# Reshaping a minibinder against a Micrococcales ACT domain-containing protein

Our starting design was a helical minibinder of 90 residues, lying across an ACT domain-containing protein from Micrococcales.

The target sequence: MPTAVVRVIVDATPDPKRLAGGVARLRAQGFTLLEHSTRPSDADSIEIALLRDDEDFEWSDDDAVSFCQQVFDAPAALGVTTFVSRGTDDDARSVLARFDLVGDVRRAVIEGSDVVTVTVPRAEMRRVPESRLHTALEAALNAEVQIVLTD

The starting binder: SDEEEELEEEAYGFLRELMRIMRKNYSAERWRYYQHYFEEIIEAMERGDLREFLELLKYLLEFLIEEEPDPRVRREFRDLRDRVVERFFQ

Computed backbone of the complex, before any changes:
Amino acid sequence: MPTAVVRVIVDATPDPKRLAGGVARLRAQGFTLLEHSTRPSDADSIEIALLRDDEDFEWSDDDAVSFCQQVFDAPAALGVTTFVSRGTDDDARSVLARFDLVGDVRRAVIEGSDVVTVTVPRAEMRRVPESRLHTALEAALNAEVQIVLTD
Amino acid sequence: SDEEEELEEEAYGFLRELMRIMRKNYSAERWRYYQHYFEEIIEAMERGDLREFLELLKYLLEFLIEEEPDPRVRREFRDLRDRVVERFFQ
Repeated sequence: MPTAVVRVIVDATPDPKRLAGGVARLRAQGFTLLEHSTRPSDADSIEIALLRDDEDFEWSDDDAVSFCQQVFDAPAALGVTTFVSRGTDDDARSVLARFDLVGDVRRAVIEGSDVVTVTVPRAEMRRVPESRLHTALEAALNAEVQIVLTD
Repeated sequence: SDEEEELEEEAYGFLRELMRIMRKNYSAERWRYYQHYFEEIIEAMERGDLREFLELLKYLLEFLIEEEPDPRVRREFRDLRDRVVERFFQ
């Protein structure tokens, strides 16, 4: 099952201490929360982002909503659910495949940062807007991407 | 047209600049939260909708400016937002 970010919109604006306590309670139930997911919304809501990736704890969308309602003592509803790339070489190849490309993928750490070099034949790139491919790769990989064209 | 292609390349460049600021300052876990928004922005351009791309990018930048507590990082977001607005929203 692919990794998902399940978002719950809670009709509450707890102060930082109560928010931290609520997050701790969700973690105690077995939920994995992303590092930071508070944002303003229509007046007085928060967004709780839960990572669904753990084979050790299965939960439904309804479970997520119910626990958030209990923890924050407020109404809640599902927000957007997204499926997340893990930033692997297979993710890079999947992006390339969307553009009908096959290329070599090489990863290195340069000056403390991940850099992924994607090598594709120049002839194949004539049909592909390079900026579009470049941006899609960086979004999927969470890394700087360099595209190298070969003859 | 050549002019339209230049605008698209420029717009993608701004999104990559945003992603670079976030890579530098945010953990991989926090990045995953924002990946959804990057994909929505990219999908708008894949549909040929430069205006939607730019509106979503601007909205994300304005959200990040509001939420970022570190004034140094907030300034990077604000400077980028201002460049996007000056270039495309005048």

The binder's first helix laid Y12, L15, R16 and M19 along the target helix around T135, with R23 pairing with target E138. Its second helix reached the target's sheet and nearby loops through R32, Y33, H36 and Y37. Every structure and binding outcome here was computed rather than measured. Swaps always refer to binder residues.

## 1. R32A and E46D

In the binder's second helix, R32 rested on target V84, and E46 only grazed target R132. In silico, the two swaps raised affinity, and this variant became the current lead.

A32 kept V84 and added a backbone hydrogen bond to target T82, while D46 formed a salt bridge with R132. A closer approach to the sheet or the new charge pair could have been responsible.

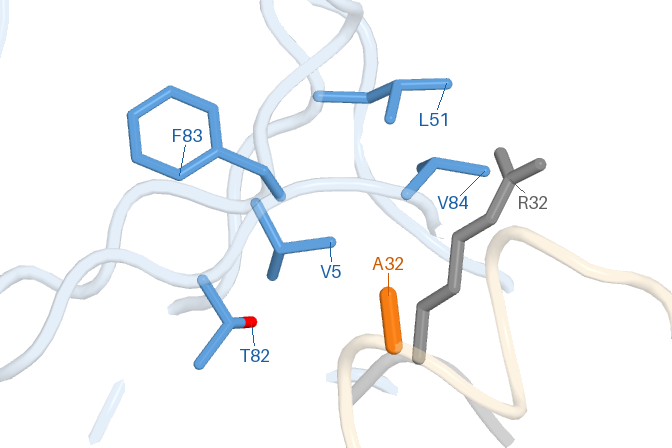
R32A beside target T82 and V84, with the old side chain gray, the new one orange and target residues blue. Only one of the repeated predictions is pictured each time, with dashes for its possible hydrogen bonds; some don't hold up in repeat predictions, and the text doesn't count them.

## 2. Y12V, R16W and E29L

Y12 covered target S131, R132 and T135, R16 met target H134 and hydrogen-bonded to T135, and E29 touched target L51. When binding was modelled, this variant held the target less strongly than the current lead.

V12 lost R132, and W16 left T135 to hydrogen-bond with target E138. L29 gained neighbors, but perhaps too little to offset the thinner coverage of the target helix.

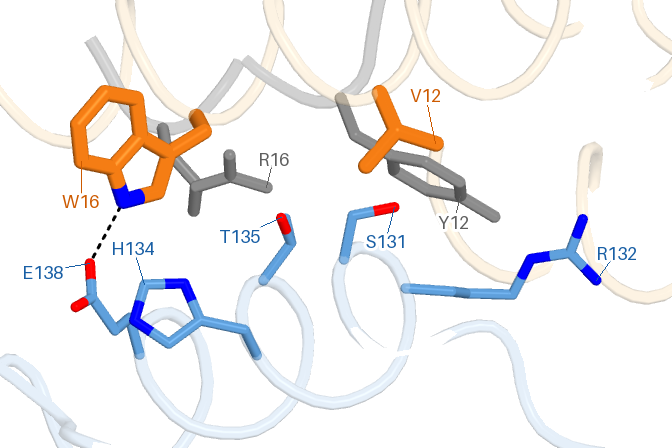
R16W and Y12V beside target R132, H134, T135 and E138.

## 3. W31F, F63Y and E76K

W31 lay against target A139 and N142, hydrogen-bonding to the A139 backbone. F63 met target R39, and E76 had no stable partner. By prediction, this variant probably bound as strongly as the current lead.

F31 kept N142, Y63 added a hydrogen bond to R39, and K76 stayed clear. Small gains and losses may have cancelled.

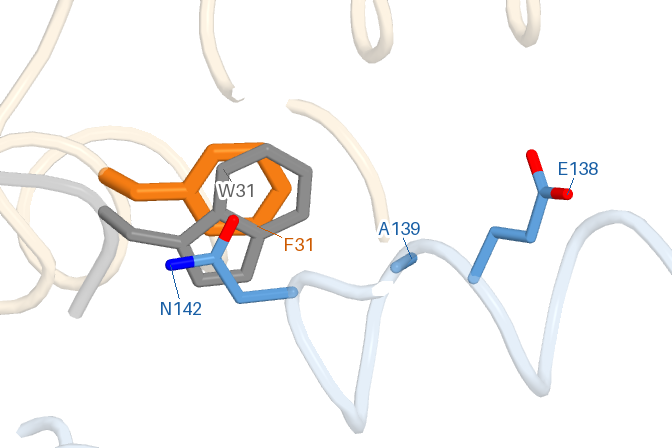
W31F beside target A139 and N142.

## 4. Y12F, R16I and Y34W

Y12 and R16 sat over target T135, while Y34 brushed target R7. Following these swaps, the binder was predicted to bind about as strongly as before.

F12 kept the tyrosine's partners, I16 lay along target H134, T135 and E138, and W34 made no lasting contact. The old polar groups seemed dispensable, though a new salt bridge from binder R20 to E138 may have compensated.

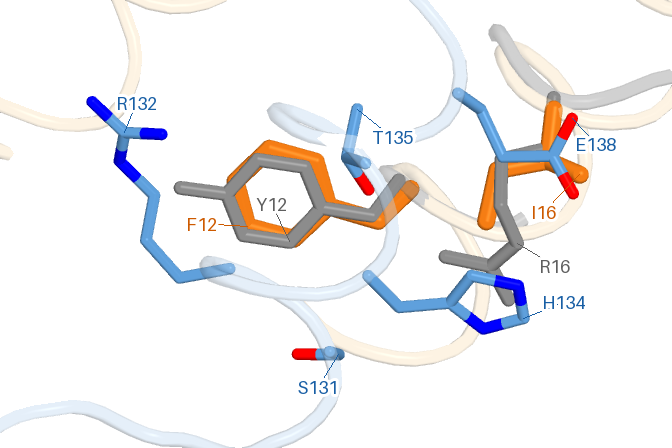
R16I and Y12F beside target S131, R132, H134, T135 and E138.

## 5. W31F and F63Y

These two swaps returned without E76K, again replacing the rings against target A139, N142 and R39. In silico, they left affinity essentially unaltered.

F31 kept both A139 and N142 without the hydrogen bond, and Y63 only skimmed R39. A ring at position 31 apparently sufficed.

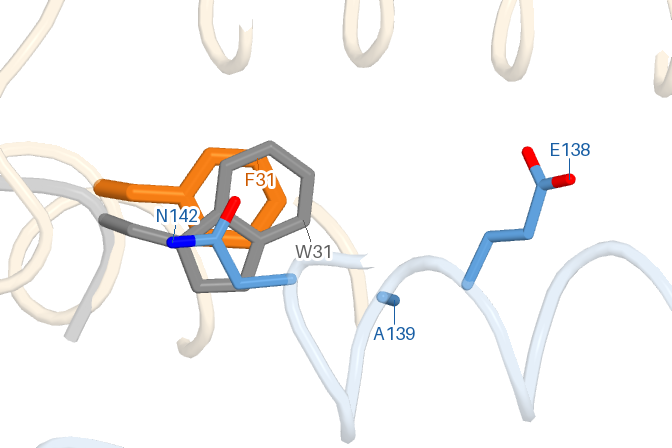
W31F next to target E138, A139 and N142.

## 6. L15Q, R30Y and H36D

Binder L15 rested on target T135, R30 skirted the target's L34–H36 loop, and binder H36 met target V80. The modelled variant bound less strongly than the current lead.

Y30 hydrogen-bonded to the loop, and Q15 still reached T135, but D36 nearly lost V80. Putting an amide and a charge beside partly or wholly nonpolar surfaces may have cost more than the loop contacts returned.

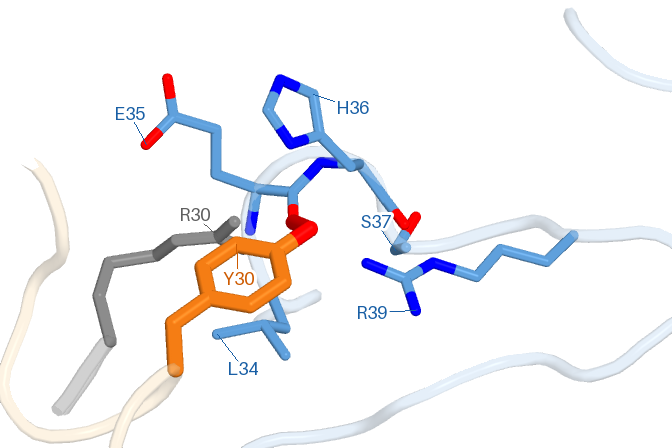
R30Y beside target L34, E35 and H36.

## 7. E9R and R16M

In the first helix, E9 was at the fringe of target S131, and R16 met target H134 and T135. This variant was expected to bind about as strongly as the current lead.

R9 remained peripheral, and M16 lay across target H134, T135 and E138. As with isoleucine, a nonpolar chain seemed able to stand in for the arginine.

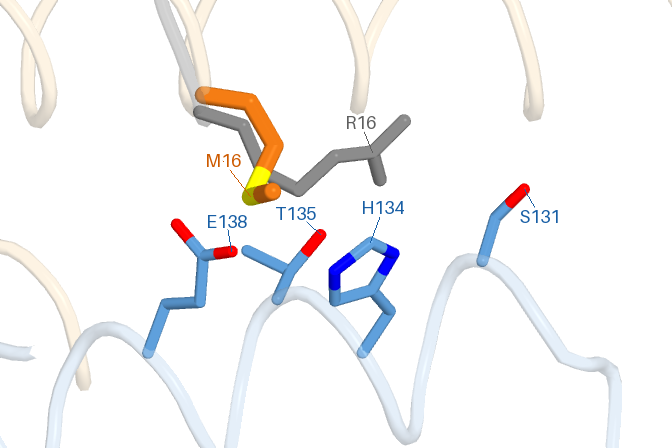
R16M beside target H134, T135 and E138.

## 8. Y12L, R16Y and Q35Y

Y12 and R16 flanked target T135, and Q35 rested against target A139. Following these swaps, predicted binding was far weaker.

L12 kept the same partners and Y35 added target A140, but Y16 lost T135, as tryptophan had. A large ring may have fitted poorly at position 16, although the contacts did not explain so steep a drop.

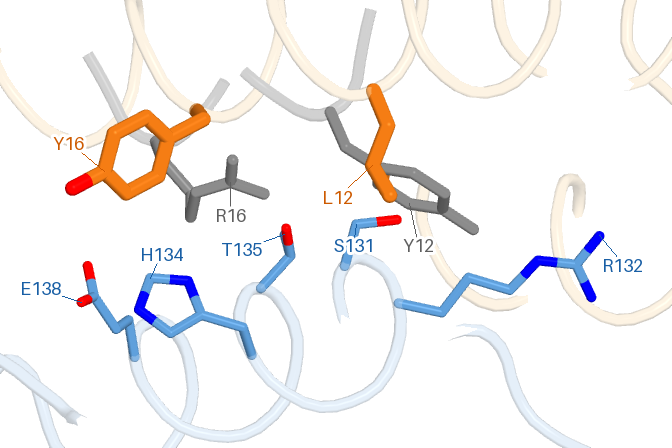
Y12L and R16Y beside target R132, H134, T135 and E138.

## 9. E29V and A32I

E29 touched target L51, while A32 met target V84 and bonded to T82 through its backbone. In silico, these swaps made little difference to affinity.

V29 merely brushed target L34. I32 lost the hydrogen bond but lay against L34 and V84, suggesting that this spot could accommodate a larger hydrophobic side chain.

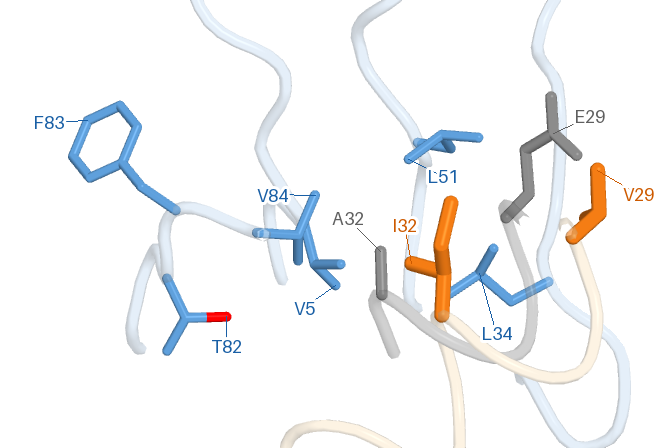
A32I and E29V beside target L34, L51, T82 and V84.

## 10. M19L, Y33S and Y37K

M19 covered target E138 and A139. Y33 spread over target V5, R7, L34, E47 and A49, while Y37 met target R39 and hydrogen-bonded to E47. When binding was modelled, the variant roughly matched the current lead.

L19 kept its partners, but S33 retained only V5 and L34, and K37 hardly reached the target. New contacts, including a backbone bond from binder A32 to R7, may have compensated. Evidently neither tyrosine was indispensable here.

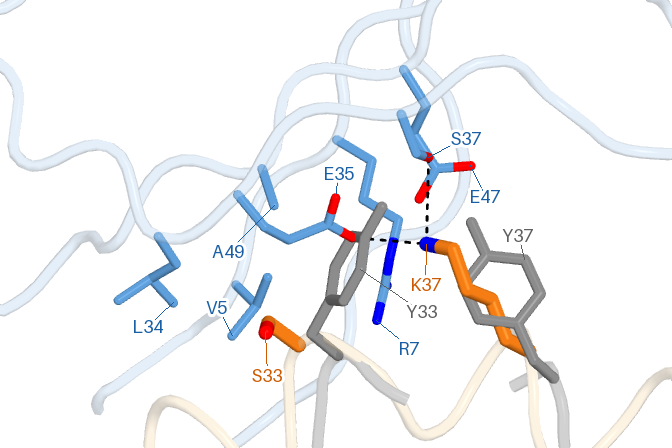
Y33S and Y37K beside target V5, R7, L34 and E47.

## 11. E9L and Y33E

E9 grazed target S131, and Y33 lay across the sheet, hydrogen-bonding to target R7 and E47. By prediction, this variant probably bound less strongly than the current lead.

The binder shifted position. L9 stayed marginal, while E33 ended up against target E35. Since serine had been tolerated at position 33, charge repulsion was a likelier cause than loss of the ring alone.

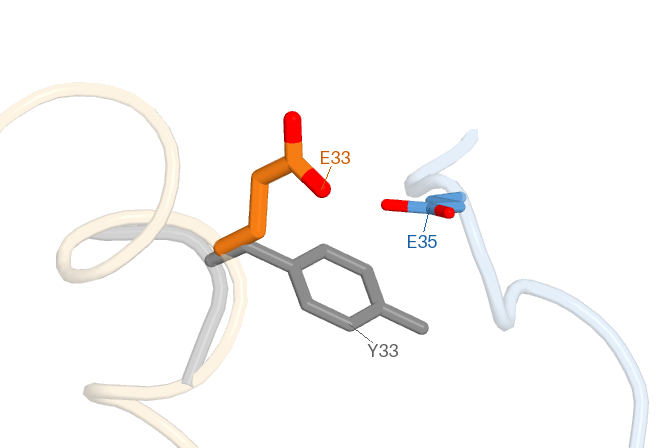
Y33E near target E35, with the old binder overlaid on the new pose.

## 12. M19I, R23Q and I42V

M19 covered target E138 and A139, R23 paired with E138 and lay along target N142 to E144, and I42 touched target T135. Following these swaps, the binder was predicted to bind more weakly.

I19 kept its partners. Q23 traded the salt bridge for hydrogen bonds to the backbone of target L141 and A143, and V42 almost lost T135. The shorter side chains probably left this surface less well covered.

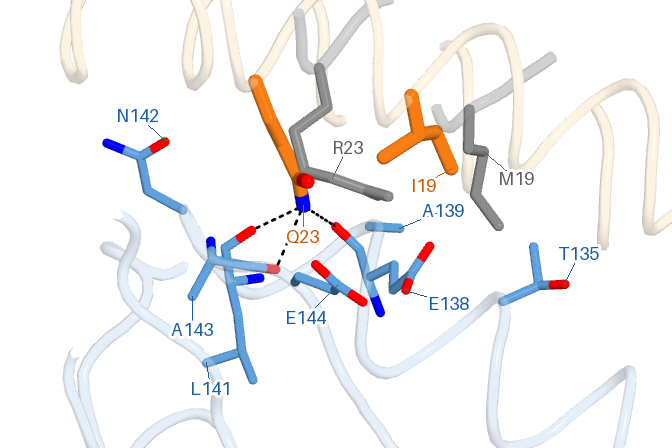
R23Q and M19I beside target E138, A139, L141 and A143.

## 13. F63Y and P69L

F63, in the third helix, met target R39, and P69, in a loop, touched target H36. In silico, affinity stayed about level.

Y63 kept R39 and hydrogen-bonded to target E35, while L69 drifted out of contact. The added hydroxyl had now come with no clear benefit in three variants.

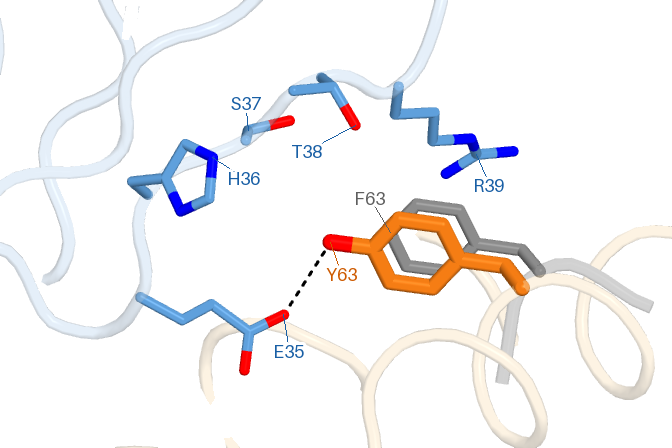
F63Y beside target E35 and R39.

## 14. L15I, R23E and E29D

L15 rested on target T135, R23 paired with target E138, and E29 touched target L51. The modelled variant bound far less strongly than the current lead.

No reliable arrangement of the complex emerged, so new contacts could not be read. An acid facing E138 was a plausible culprit, but the other swaps could have contributed.

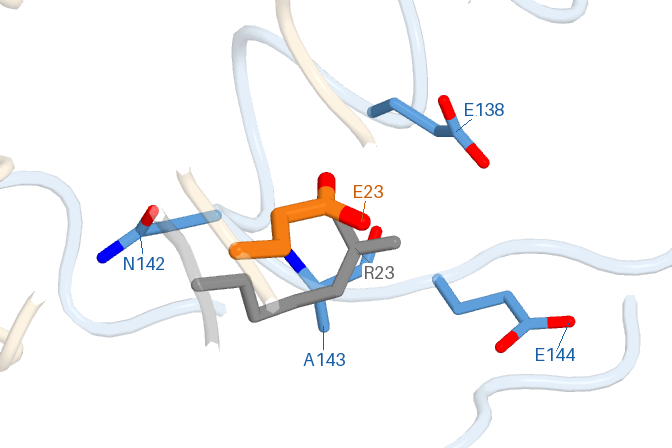
R23E with target E138, N142, A143 and E144.

## 15. A28S, W31F and D46E

A28 sat just within reach of target V84 and N142, W31 lay on target A139 and N142, and D46 paired with target R132. This variant was expected to bind about as strongly as the current lead.

S28 stayed marginal, and F31 kept both neighbors. E46 touched R132 without a salt bridge, hinting that the first variant's gain had not depended on that bridge alone.

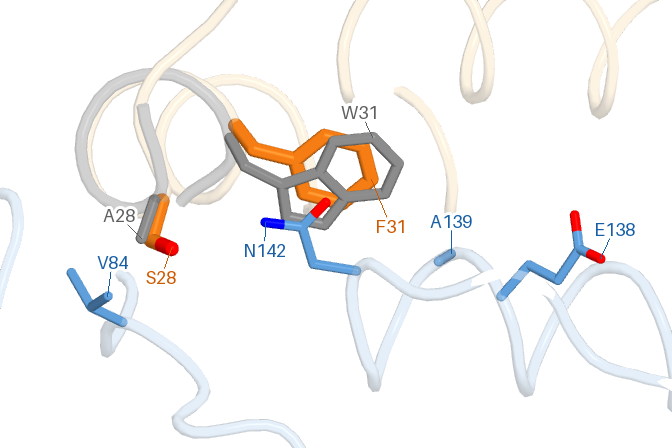
W31F and A28S beside target V84, A139 and N142.

## 16. M19A, Q35R and Y37H

M19 and Q35 both met target A139, while Y37 engaged target R39 and E47. Following these swaps, predicted binding was far weaker.

The complex could not be placed with confidence. Alanine may have left a gap over the target helix, or arginine may have crowded A139, but the causes could not be separated.

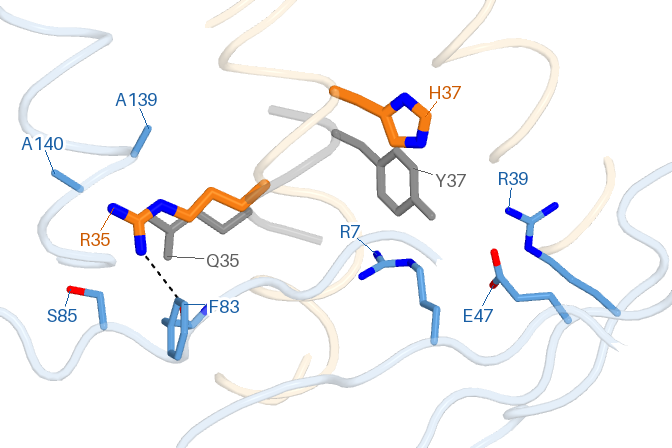
Q35R and Y37H with target R39, E47, A139 and A140.

## 17. R23E, Y33Q and F38L

R23 paired with target E138, Y33 covered the sheet, and F38 rested on target A139. In silico, these swaps lowered affinity sharply.

E23 sat close to E138, and L38 nearly lost A139. Q33 kept target L34 and the backbone bond to target R7, while binder R16 lost its bond to target T135. Both variants carrying R23E had fared very poorly, which pointed toward charge repulsion.

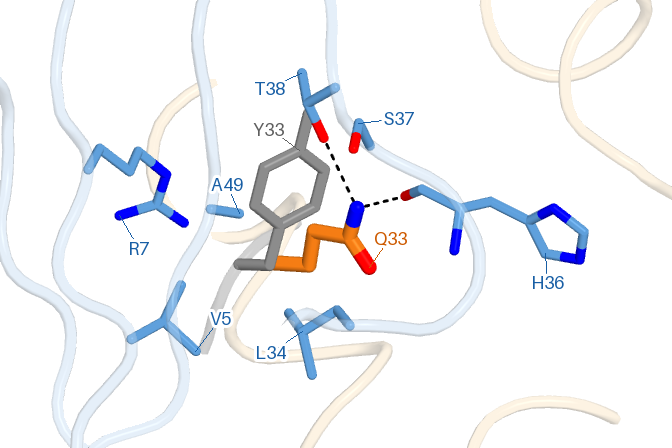
Y33Q beside target R7, L34 and H36.

## 18. W31F, Y37D and I42L

W31 lay on target A139 and N142, Y37 met target R39 and E47, and I42 touched target T135. When binding was modelled, this variant bound more strongly than the current lead and replaced it.

F31 kept both neighbors, D37 formed a salt bridge with R39, and L42 spanned target R132 and T135. Binder Y33 also gained a hydrogen bond to R39. Because W31F had appeared in three neutral variants, the gain likely came from the new charge pair, the leucine's wider reach, or both.

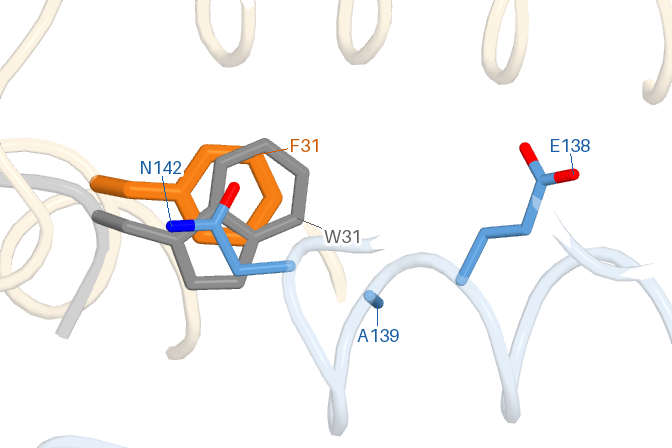
W31F near target E138, A139 and N142.

## What this target wants from a binder

The best design combined R32A and E46D with W31F, Y37D and I42L. Its modelled interface was confident, and its predicted binding far exceeded that of the start.

The final binder: SDEEEELEEEAYGFLRELMRIMRKNYSAERFAYYQHDFEEILEAMDRGDLREFLELLKYLLEFLIEEEPDPRVRREFRDLRDRVVERFFQ

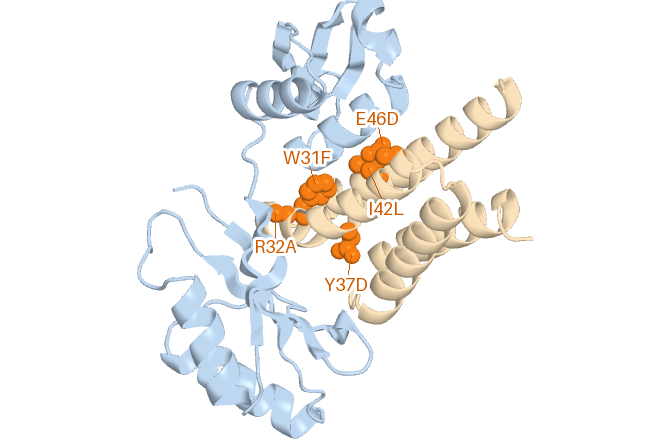
The final complex, with the target pale blue, the binder pale orange and side chains that differ from the start as orange spheres.

Along the target helix from S131 to A139, the predictions favored broad coverage: a ring at binder position 12, leucine at 15 and 42, methionine or leucine at 19, and arginine, methionine or isoleucine at 16. Phenylalanine served at 31 and 38. Toward the sheet, they favored alanine or isoleucine at 32, with histidine retained at 36. Y33 made wide contact, though it could be replaced.

They also favored complementary charges. Binder R23 faced target E138, while binder D37, E39 and D46 met target R39, R98 and R132, respectively.

Poorer predictions accompanied acids at binder positions 23, 33 and 36, large rings at 16, bulkier residues at 35, and smaller ones at 19 or 42. These swaps always came with others, so each is an inferred risk. The most consistent warning was against placing a negative charge opposite target E138.